User: The target is a DUF922 domain-containing protein from Burkholderiaceae.

Target sequence: MNSVLRKVTSLGAAAIALSAVLGFASPHDEQVQVAFKMDYYDVAGETWPEVWSSIQAGLKREKDLQGRYEGLTSYSIKLEPEALVANNTCSSKTAAIAVNLVVKVPRLTTRNLKQGQECWAFYDRSLSDHEEWHVQIAIHDMQALQAKIRSSPNISCEEIVGMVKQDFQKMVDEQNDYDAITNHGLQQWRAYGLDKPKESDYDAEVRNRCFG

Starting binder: MTYPFDDPDAEMTVKLFDFDDDDDDNPIFFFNGDFPFPFEYDKNGKKLDPDERYKLRIEMKFKNRTRR

Computed backbone of the complex, before any changes:
């Protein structure tokens, strides 16, 4: 059953990538703690070509974009199970994972473009949707890891470290495969298992006119 | 040395602290590779108190960069 149609993508606002658990999950035991932050770099211009030039200048100005990258998702993940030295035992119930995510994308400070506002809107939505999938993959994978650790009541500290190492490697591979399969979002439909875009006539026209 | 991740941006560290210690700069010991078991001694060779409470801090860092 393909439930969701629409996952709640907080669009545009981008400041709301925080997922609320709906429905059926126990609020204490099944959710990782998520802290999410946008780290925007400001861009400006009165027309889409000017905004595009401002984005290129931003890539050079922002050290972590290295003159090359338009978006960046950074992950800092921590868990701190209680440990007892006598048996190298770690408490699986205290293995609460905290996922800290920072997404860096441009933010347009110009209120209304004189030309090409729809080009900016398309670019912004496309890039933000791509980065949000990175965020959702991380949350999903860490939720599964936390559940696996907590369902293992007689687990040693060595076993927890091994599970974390293994599942983190798997997340890294999945995140890199997602970028490769979608070509950094230019073929985002492939993340949904589709062979071709499923876009409205309007969106196709905007994409062809603004990005050629 | 480091955990065997193929991606140079992937990093995992493991550190041991006293349970109530919040000072990340002074772990009882730390390790960026396979975890050394059993941990009976601190990084200076002093035996850990088996009746004391500890916490194991496992941290991971990674990045994905988008070039369009």
């Amino acid at each position: 059953m393909n439930s969701v149609l629409r996952k709640v993508t907080s669009l545009g606002a981008a400041a709301i990538a925080l997922s609320a658990v709906l429905g059926f999950a126990s609020p204490h035991d099944e959710q990782v703690q998520v802290a999410f932050k946008m780290d925007y770099y400001d861009v400006a211009g009165e027309t889409w070509p000017e905004v595009w030039s401002s984005i290129q200048a931003g890539l050079k100005r922002e050290k972590d974009l290295q003159g090359r990258y338009e978006g960046l998702t950074s992950y800092s993940i921590k868990l701190e199970p209680e440990a007892l030295v006598a048996n190298n035992t770690c408490s699986s119930k205290t293995a609460a994972i905290a996922v800290n995510l920072v997404v860096k994308v441009p933010r347009l400070t110009t209120r209304n473009l004189k030309q090409g506002q729809e080009c900016w809107a398309f670019y912004d939505r496309s890039l933000s949707d791509h980065e949000e999938w990175h965020v959702q993959i991380a949350i999903h994978d860490m939720q599964a890891l936390q559940a696996k650790i907590r369902s293992s009541p007689n687990i040693s500290c060595e076993e927890i470290v091994g599970m974390v190492k293994q599942d983190f490697q798997k997340m890294v591979d999945e995140q890199n495969d997602y970028d490769a399969i979608t070509n950094h979002g230019l073929q985002q439909w492939r993340a949904y298992g589709l062979d071709k875009p499923k876009e409205s006539d309007y969106d196709a026209e905007v994409r062809n006119r603004c990005f050629g | 040395m480091t955990y065997p991740f193929d991606d140079p941006d992937a990093e995992m560290t493991v550190k041991l602290f006293d349970f109530d210690d919040d000072d990340d700069d002074n772990p009882i010991f730390f390790f960026n590779g396979d975890f050394p078991f059993p941990f009976e001694y601190d990084k200076n060779g002093k035996k850990l108190d088996p009746d004391e409470r500890y916490k194991l801090r496992i941290e991971m860092k990674f990045k994905n960069r988008t070039r369009r």

All structures and binding outcomes here are computed predictions, not measurements.

The first mutant changes binder phenylalanine 62 to histidine and lysine 63 to isoleucine. Phe62 touches target Tyr75, Phe168, Val172 and Gln175; Lys63 touches target Leu72 and Ser74. Is it predicted to bind better?

Expert: No, about the same, so the starting binder remains the parent. Both replacements keep those contacts except Gln175, suggesting that a smaller ring can serve at 62.

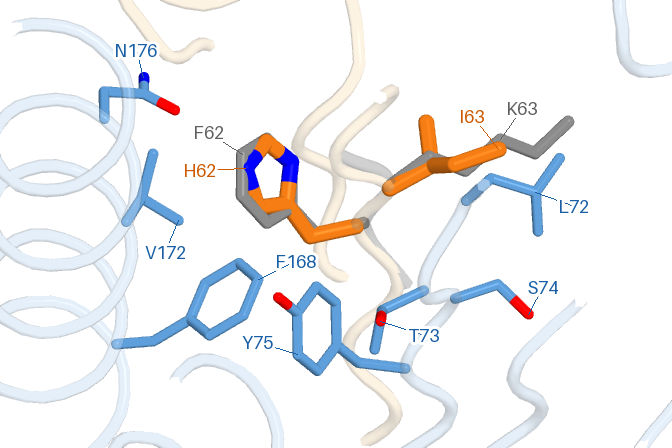
Phenylalanine 62 to histidine and lysine 63 to isoleucine (old gray, new orange), with target Leu72, Tyr75 and Phe168 (blue). Here and below, any dashes link polar atoms that lie close in one sampled model; only those that persist from model to model count as bonds in the text.

User: Take aspartate 34 to glutamate, phenylalanine 37 to tyrosine and lysine 55 to leucine. Asp34 has no stable contact, Phe37 touches target Asn88, Cys157 and Glu158, and Lys55 salt-bridges target Glu80. Is predicted binding diminished?

Expert: No, it is about level, and the parent stays. Tyr37 keeps only target Asn88, and Leu55 touches Glu80 without a salt bridge, so that charge pair looks dispensable.

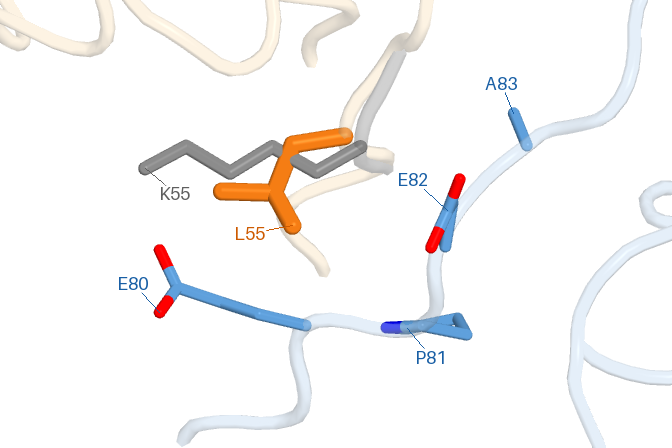
Lysine 55 to leucine, beside target Glu80.

User: Phe5 rests against target Phe168 and Gln169, and Ile58 against target Leu79, Val161 and Val164. How would you classify the effect of phenylalanine 5 to histidine with isoleucine 58 to methionine?

Expert: Predicted binding is greatly decreased, and the parent stays. No reliable bound arrangement emerges, so new contacts are unknown. Either change might disrupt hydrophobic packing.

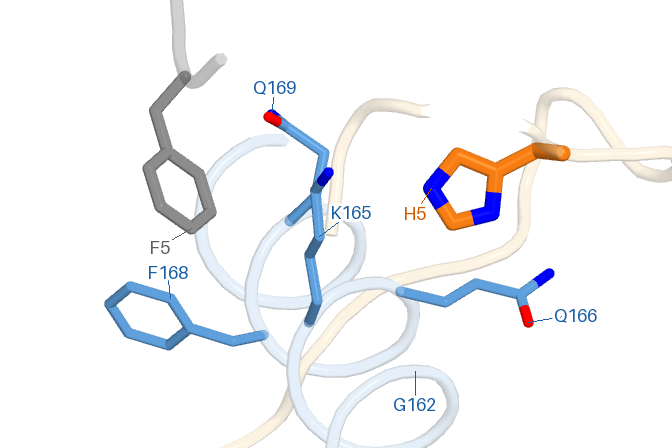
Phenylalanine 5 to histidine, overlaid on the parent's pose near target Phe168 and Gln169.

User: Binder Arg68 touches target Glu70 and Leu186 and hydrogen-bonds to Ser126. True or false: arginine 68 to phenylalanine, with phenylalanine 37 to arginine beside target Cys157, would boost affinity.

Expert: False; predicted affinity stays level, and neither is kept. Phe68 reaches target Tyr123, Leu186 and Phe211, while Arg37 loses steady contact. The gain and loss may cancel.

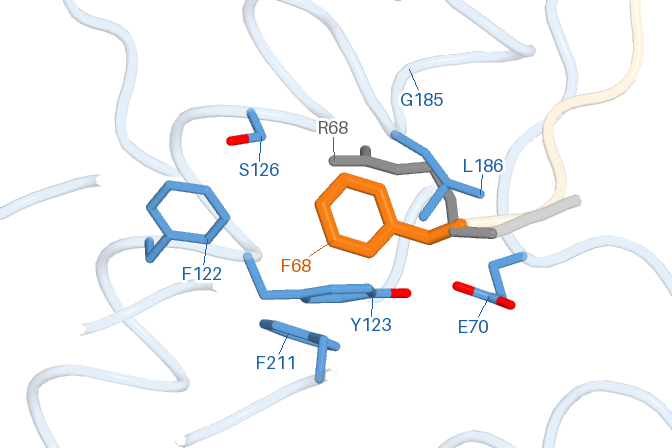
Arginine 68 to phenylalanine, among target Tyr123, Leu186 and Phe211.

User: Categorise proline 50 to aspartate, phenylalanine 62 to isoleucine and asparagine 64 to isoleucine. Pro50 has no regular partner, Phe62 lies against target Tyr75 and Phe168, and Asn64 hydrogen-bonds to target Tyr75, Asn176 and Asp179.

Expert: Affinity-reducing in the prediction, so the parent stays. Asp50 meets target Ala86 and Ile62 keeps most of its packing. Ile64 cannot make asparagine's side-chain hydrogen bonds, a plausible cause, though not isolated here.

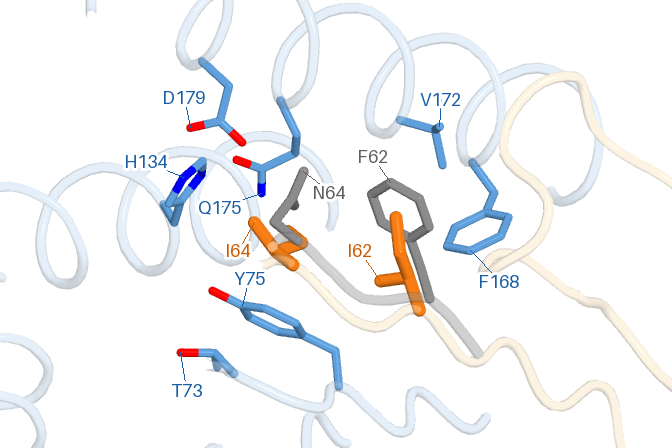
Asparagine 64 and phenylalanine 62, each to isoleucine, near target Tyr75 and Asp179.

User: Does the binder do better with isoleucine 28 to valine, lysine 61 to tyrosine and asparagine 64 to phenylalanine? Ile28 lacks stable contacts, Lys61 grazes target Tyr75, Ser76 and Phe168, and Asn64 makes those hydrogen bonds.

Expert: No, predicted binding is far worse, and the parent stays. There is no trustworthy pose to inspect, but a bulky nonpolar ring probably suits Asn64's polar site poorly.

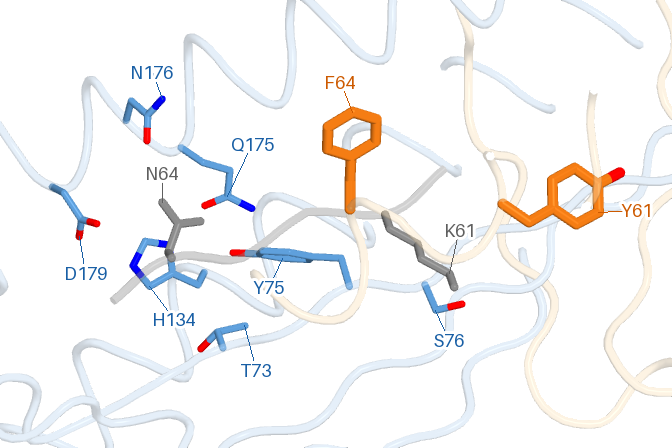
Asparagine 64 to phenylalanine and lysine 61 to tyrosine, overlaid on the parent's pose near target Tyr75 and Asn176.

User: Consider proline 50 to tryptophan, glutamate 59 to glutamine and methionine 60 to tyrosine. Pro50 lacks a partner, Glu59 touches target Lys78, and Met60 touches target Ile77, Val164 and Phe168. Is binding diminished?

Expert: Yes, predicted binding is diminished; the parent stays. Trp50 reaches target Ala86 and Gln59 keeps Lys78. Tyr60 trades packing against target Ile77 and Val164 for Val172, while binder Phe5, Asp7 and Ala10 lose contacts. The ring may crowd them.

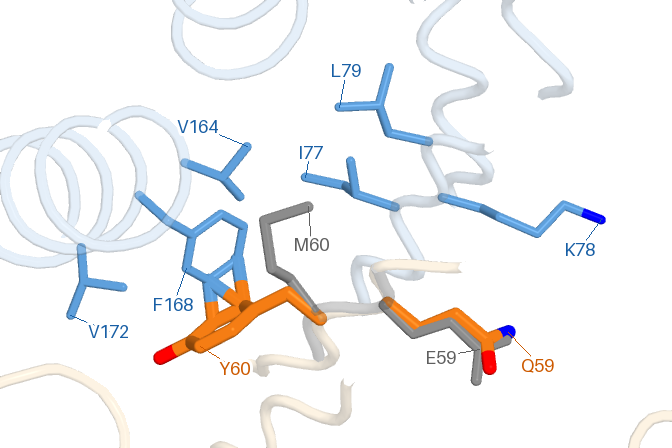
Methionine 60 to tyrosine and glutamate 59 to glutamine, near target Lys78 and Phe168.

User: Classify proline 38 to serine, methionine 60 to isoleucine and arginine 68 to leucine. Pro38 brushes target Asn88, Met60 occupies that hydrophobic patch, and binder Arg68 bonds to target Ser126.

Expert: Predicted binding is essentially unchanged, and none is kept. Ser38 has no stable contact, Ile60 retains target Ile77 and Phe168, and Leu68 meets target Tyr123, Leu127 and Leu186. Nonpolar packing may offset the lost bond.

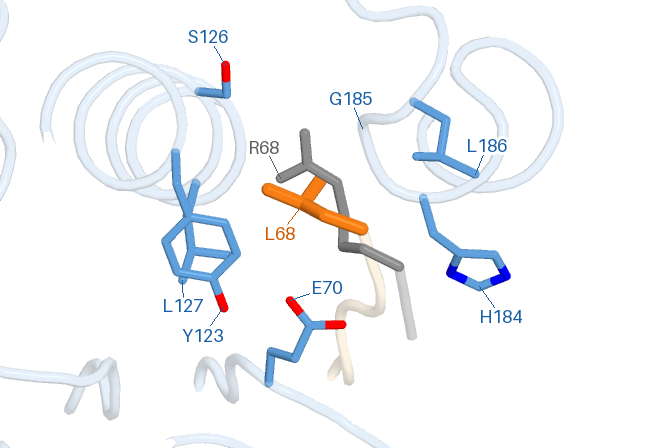
Arginine 68 to leucine, among target Tyr123, Leu127 and Leu186.

User: Glu11 grazes target Phe168, Arg57 salt-bridges target Glu80 near Lys78, and Arg67 touches target Tyr69 near the target's Arg68. True or false: glutamate 11 to arginine, arginine 57 to lysine and arginine 67 to lysine would boost affinity.

Expert: False; modelled affinity stays level, and the parent stands. Arg11 remains peripheral, and the lysines preserve the Glu80 bridge and Tyr69 contact, probably because their charge and reach resemble arginine's.

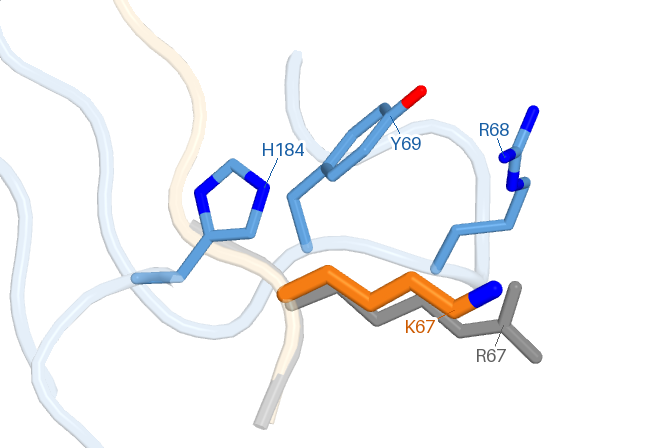
Arginine 67 to lysine, beside target Arg68 and Tyr69.

User: Categorise phenylalanine 39 to tyrosine with arginine 65 to histidine. Phe39 touches target Val85, Asn88 and Cys157; Arg65 lies against target Tyr69.

Expert: Affinity-neutral as predicted, so the parent stays. Tyr39 keeps only Val85, while His65 adds target Leu72 and a hydrogen bond to target Asp64's backbone, perhaps compensating.

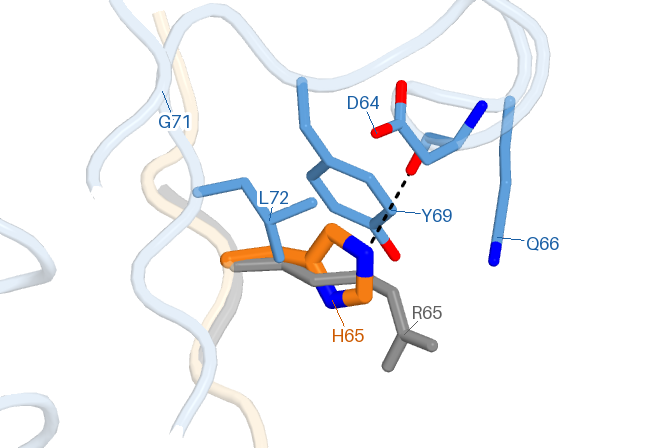
Arginine 65 to histidine, near target Asp64, Tyr69 and Leu72.

User: Is binding better with phenylalanine 62 to arginine and asparagine 64 to threonine? Phe62 touches target Phe168 and Val172, and Asn64 bonds to target Tyr75, Asn176 and Asp179.

Expert: No, it is predicted to be worse; the parent stays. Arg62 bonds to Asn176 but leaves Phe168, and Thr64 lacks asparagine's side-chain bonds. Either loss could be responsible.

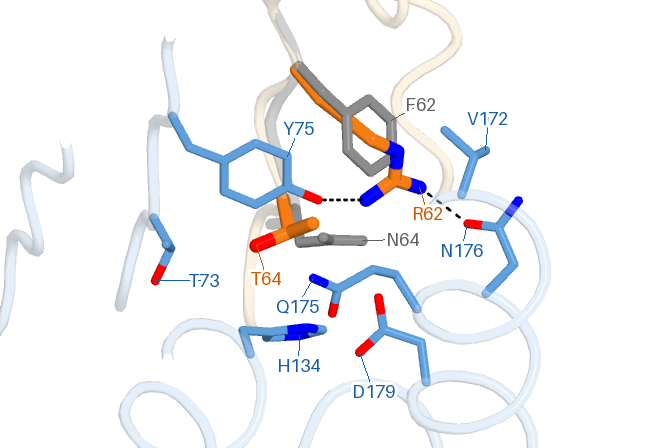
Asparagine 64 to threonine and phenylalanine 62 to arginine, near target Tyr75 and Asn176.

User: Pro38 skims target Asn88, and Phe39 touches target Val85, Asn88 and Cys157. Is binding diminished with proline 38 to threonine and phenylalanine 39 to leucine?

Expert: No; predicted binding is enhanced, and this mutant becomes the parent. Thr38 has no stable contact and Leu39 keeps only Cys157, but binder Pro4, Pro50 and Leu56 gain contacts with target Lys165, Ala86 and Pro81, respectively. The altered loop may let the binder settle better, though neither change can be credited alone.

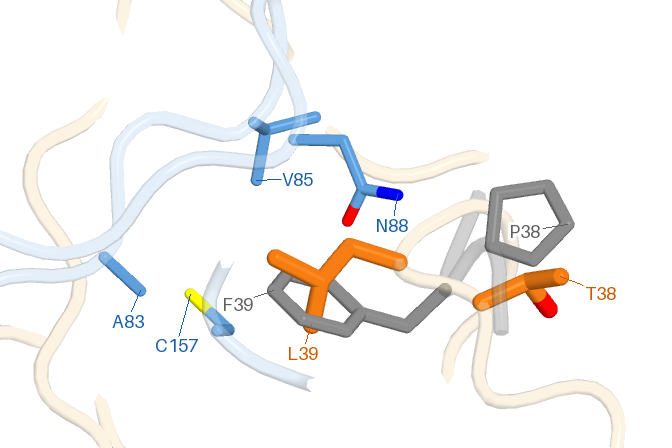
Phenylalanine 39 to leucine and proline 38 to threonine, near target Val85, Asn88 and Cys157.

User: Classify valine 14 to tryptophan, phenylalanine 19 to histidine and threonine 66 to histidine. Val14 touches target Val161, Phe19 touches target Glu82, and Thr66 touches target Leu127, His130 and His184 while hydrogen-bonding to Glu131.

Expert: Predicted binding is decreased, so none is kept. Trp14 retains Val161, His19 loses Glu82, and His66 keeps the Glu131 bond but shifts its packing. Binder residues 3 to 5 lose contacts, possibly displaced by the added bulk.

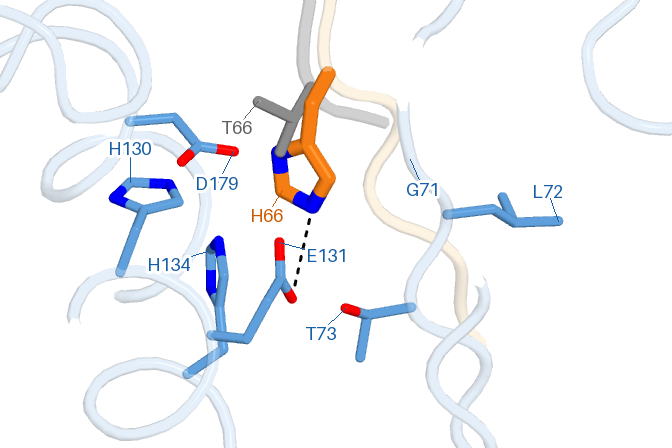
Threonine 66 to histidine, near target His130, Glu131 and His134.

User: Met60 sits against target Ile77, Val164 and Phe168, Thr66 bonds to target Glu131, and binder Arg68 to target Ser126. True or false: methionine 60 to leucine, threonine 66 to serine and arginine 68 to glutamine would boost affinity.

Expert: False; predicted affinity stays level, and the parent remains. Leu60 preserves methionine's contacts, Ser66 keeps the Glu131 bond with less packing, and Gln68 hardly engages. The side chain at 68 seems dispensable.

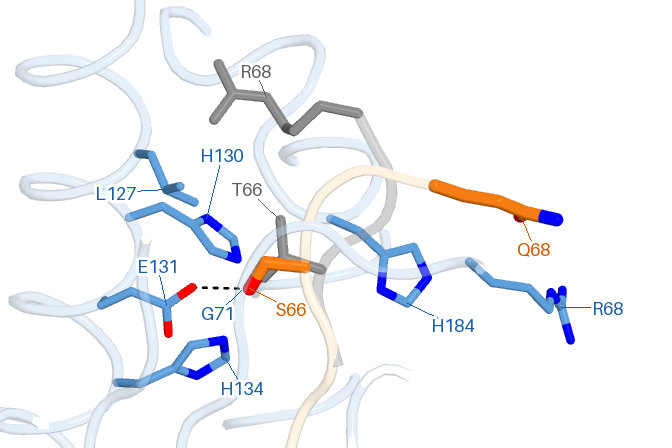
Threonine 66 to serine and arginine 68 to glutamine, with target Leu127 and Glu131.

User: Categorise phenylalanine 35 to tyrosine with isoleucine 58 to leucine. Phe35 has no stable contact in this parent; Ile58 touches target Leu79, Val161 and Val164.

Expert: Affinity-neutral in the prediction, so neither is kept. Tyr35 stays unengaged, while Leu58 holds those contacts and adds target Pro81. Another branched hydrophobic residue apparently fits.

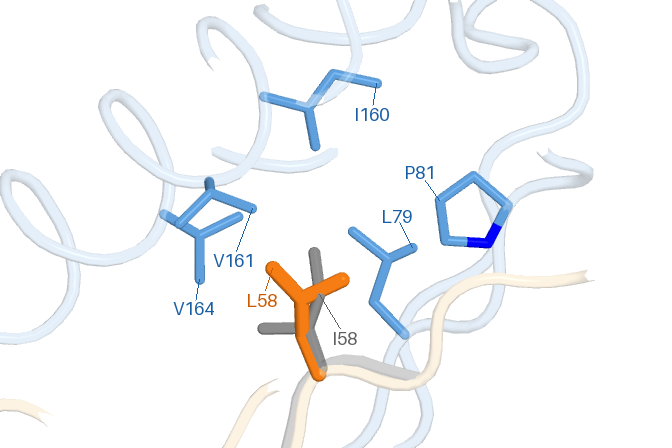
Isoleucine 58 to leucine, among target Leu79, Pro81 and Val164.

User: Is binding better with phenylalanine 29 to asparagine, phenylalanine 35 to lysine and methionine 60 to leucine? Neither phenylalanine steadily touches the target; Met60 meets target Ile77, Val164 and Phe168.

Expert: Yes, predicted binding is better, making this the parent. Leu60 keeps the same partners, and binder Met12 replaces Ile58 against target Val161. The contacts do not explain the gain, and Leu60 also appears in a neutral mutant, so it cannot take sole credit.

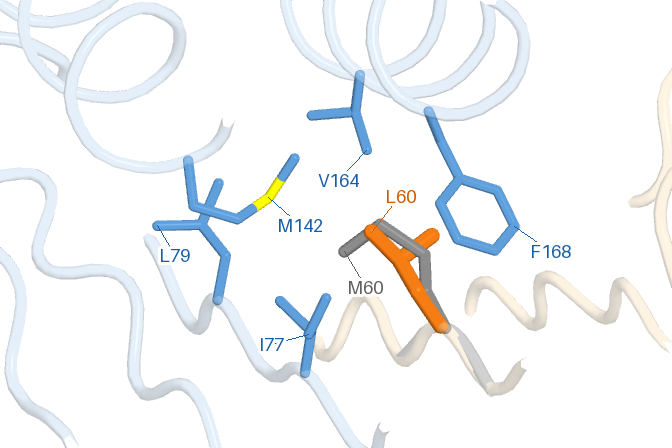
Methionine 60 to leucine, among target Ile77, Val164 and Phe168.

User: Which design is best overall?

Expert: This latest parent, predicted to bind far better than the start. It carries phenylalanine 29 to asparagine, phenylalanine 35 to lysine, proline 38 to threonine, phenylalanine 39 to leucine and methionine 60 to leucine.

Final sequence: MTYPFDDPDAEMTVKLFDFDDDDDDNPINFFNGDKPFTLEYDKNGKKLDPDERYKLRIELKFKNRTRR

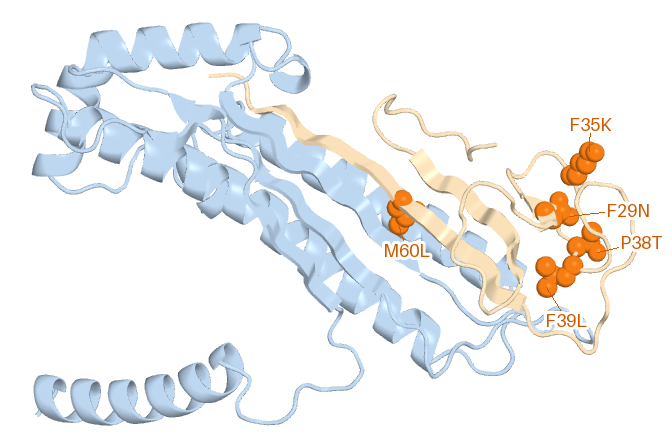
The final complex, with the target pale blue, the binder pale orange and changed side chains as orange spheres.

User: What does this target want from a binder?

Expert: The predictions favor a strand, binder residues 54 to 66, pairing backbone to backbone with target residues 70 to 83. Its side chains meet the hydrophobic patch around target Val164 and Phe168: isoleucine or leucine at 58, leucine or a similar aliphatic residue at 60, and phenylalanine or histidine at 62. Binder Tyr3, Phe5 and Met12 cover the same helix. Farther along, the site turns polar, favoring asparagine at 64 and a small hydroxyl side chain at 66 for target Glu131.

Binder positions 37, 55 and 68 tolerate variety, and both gains involve peripheral loop changes. Avoid replacing Asn64, putting large rings at 14, 60 or 66, or combining histidine at 5 with methionine at 58, remembering that each warning comes from mutants with several changes.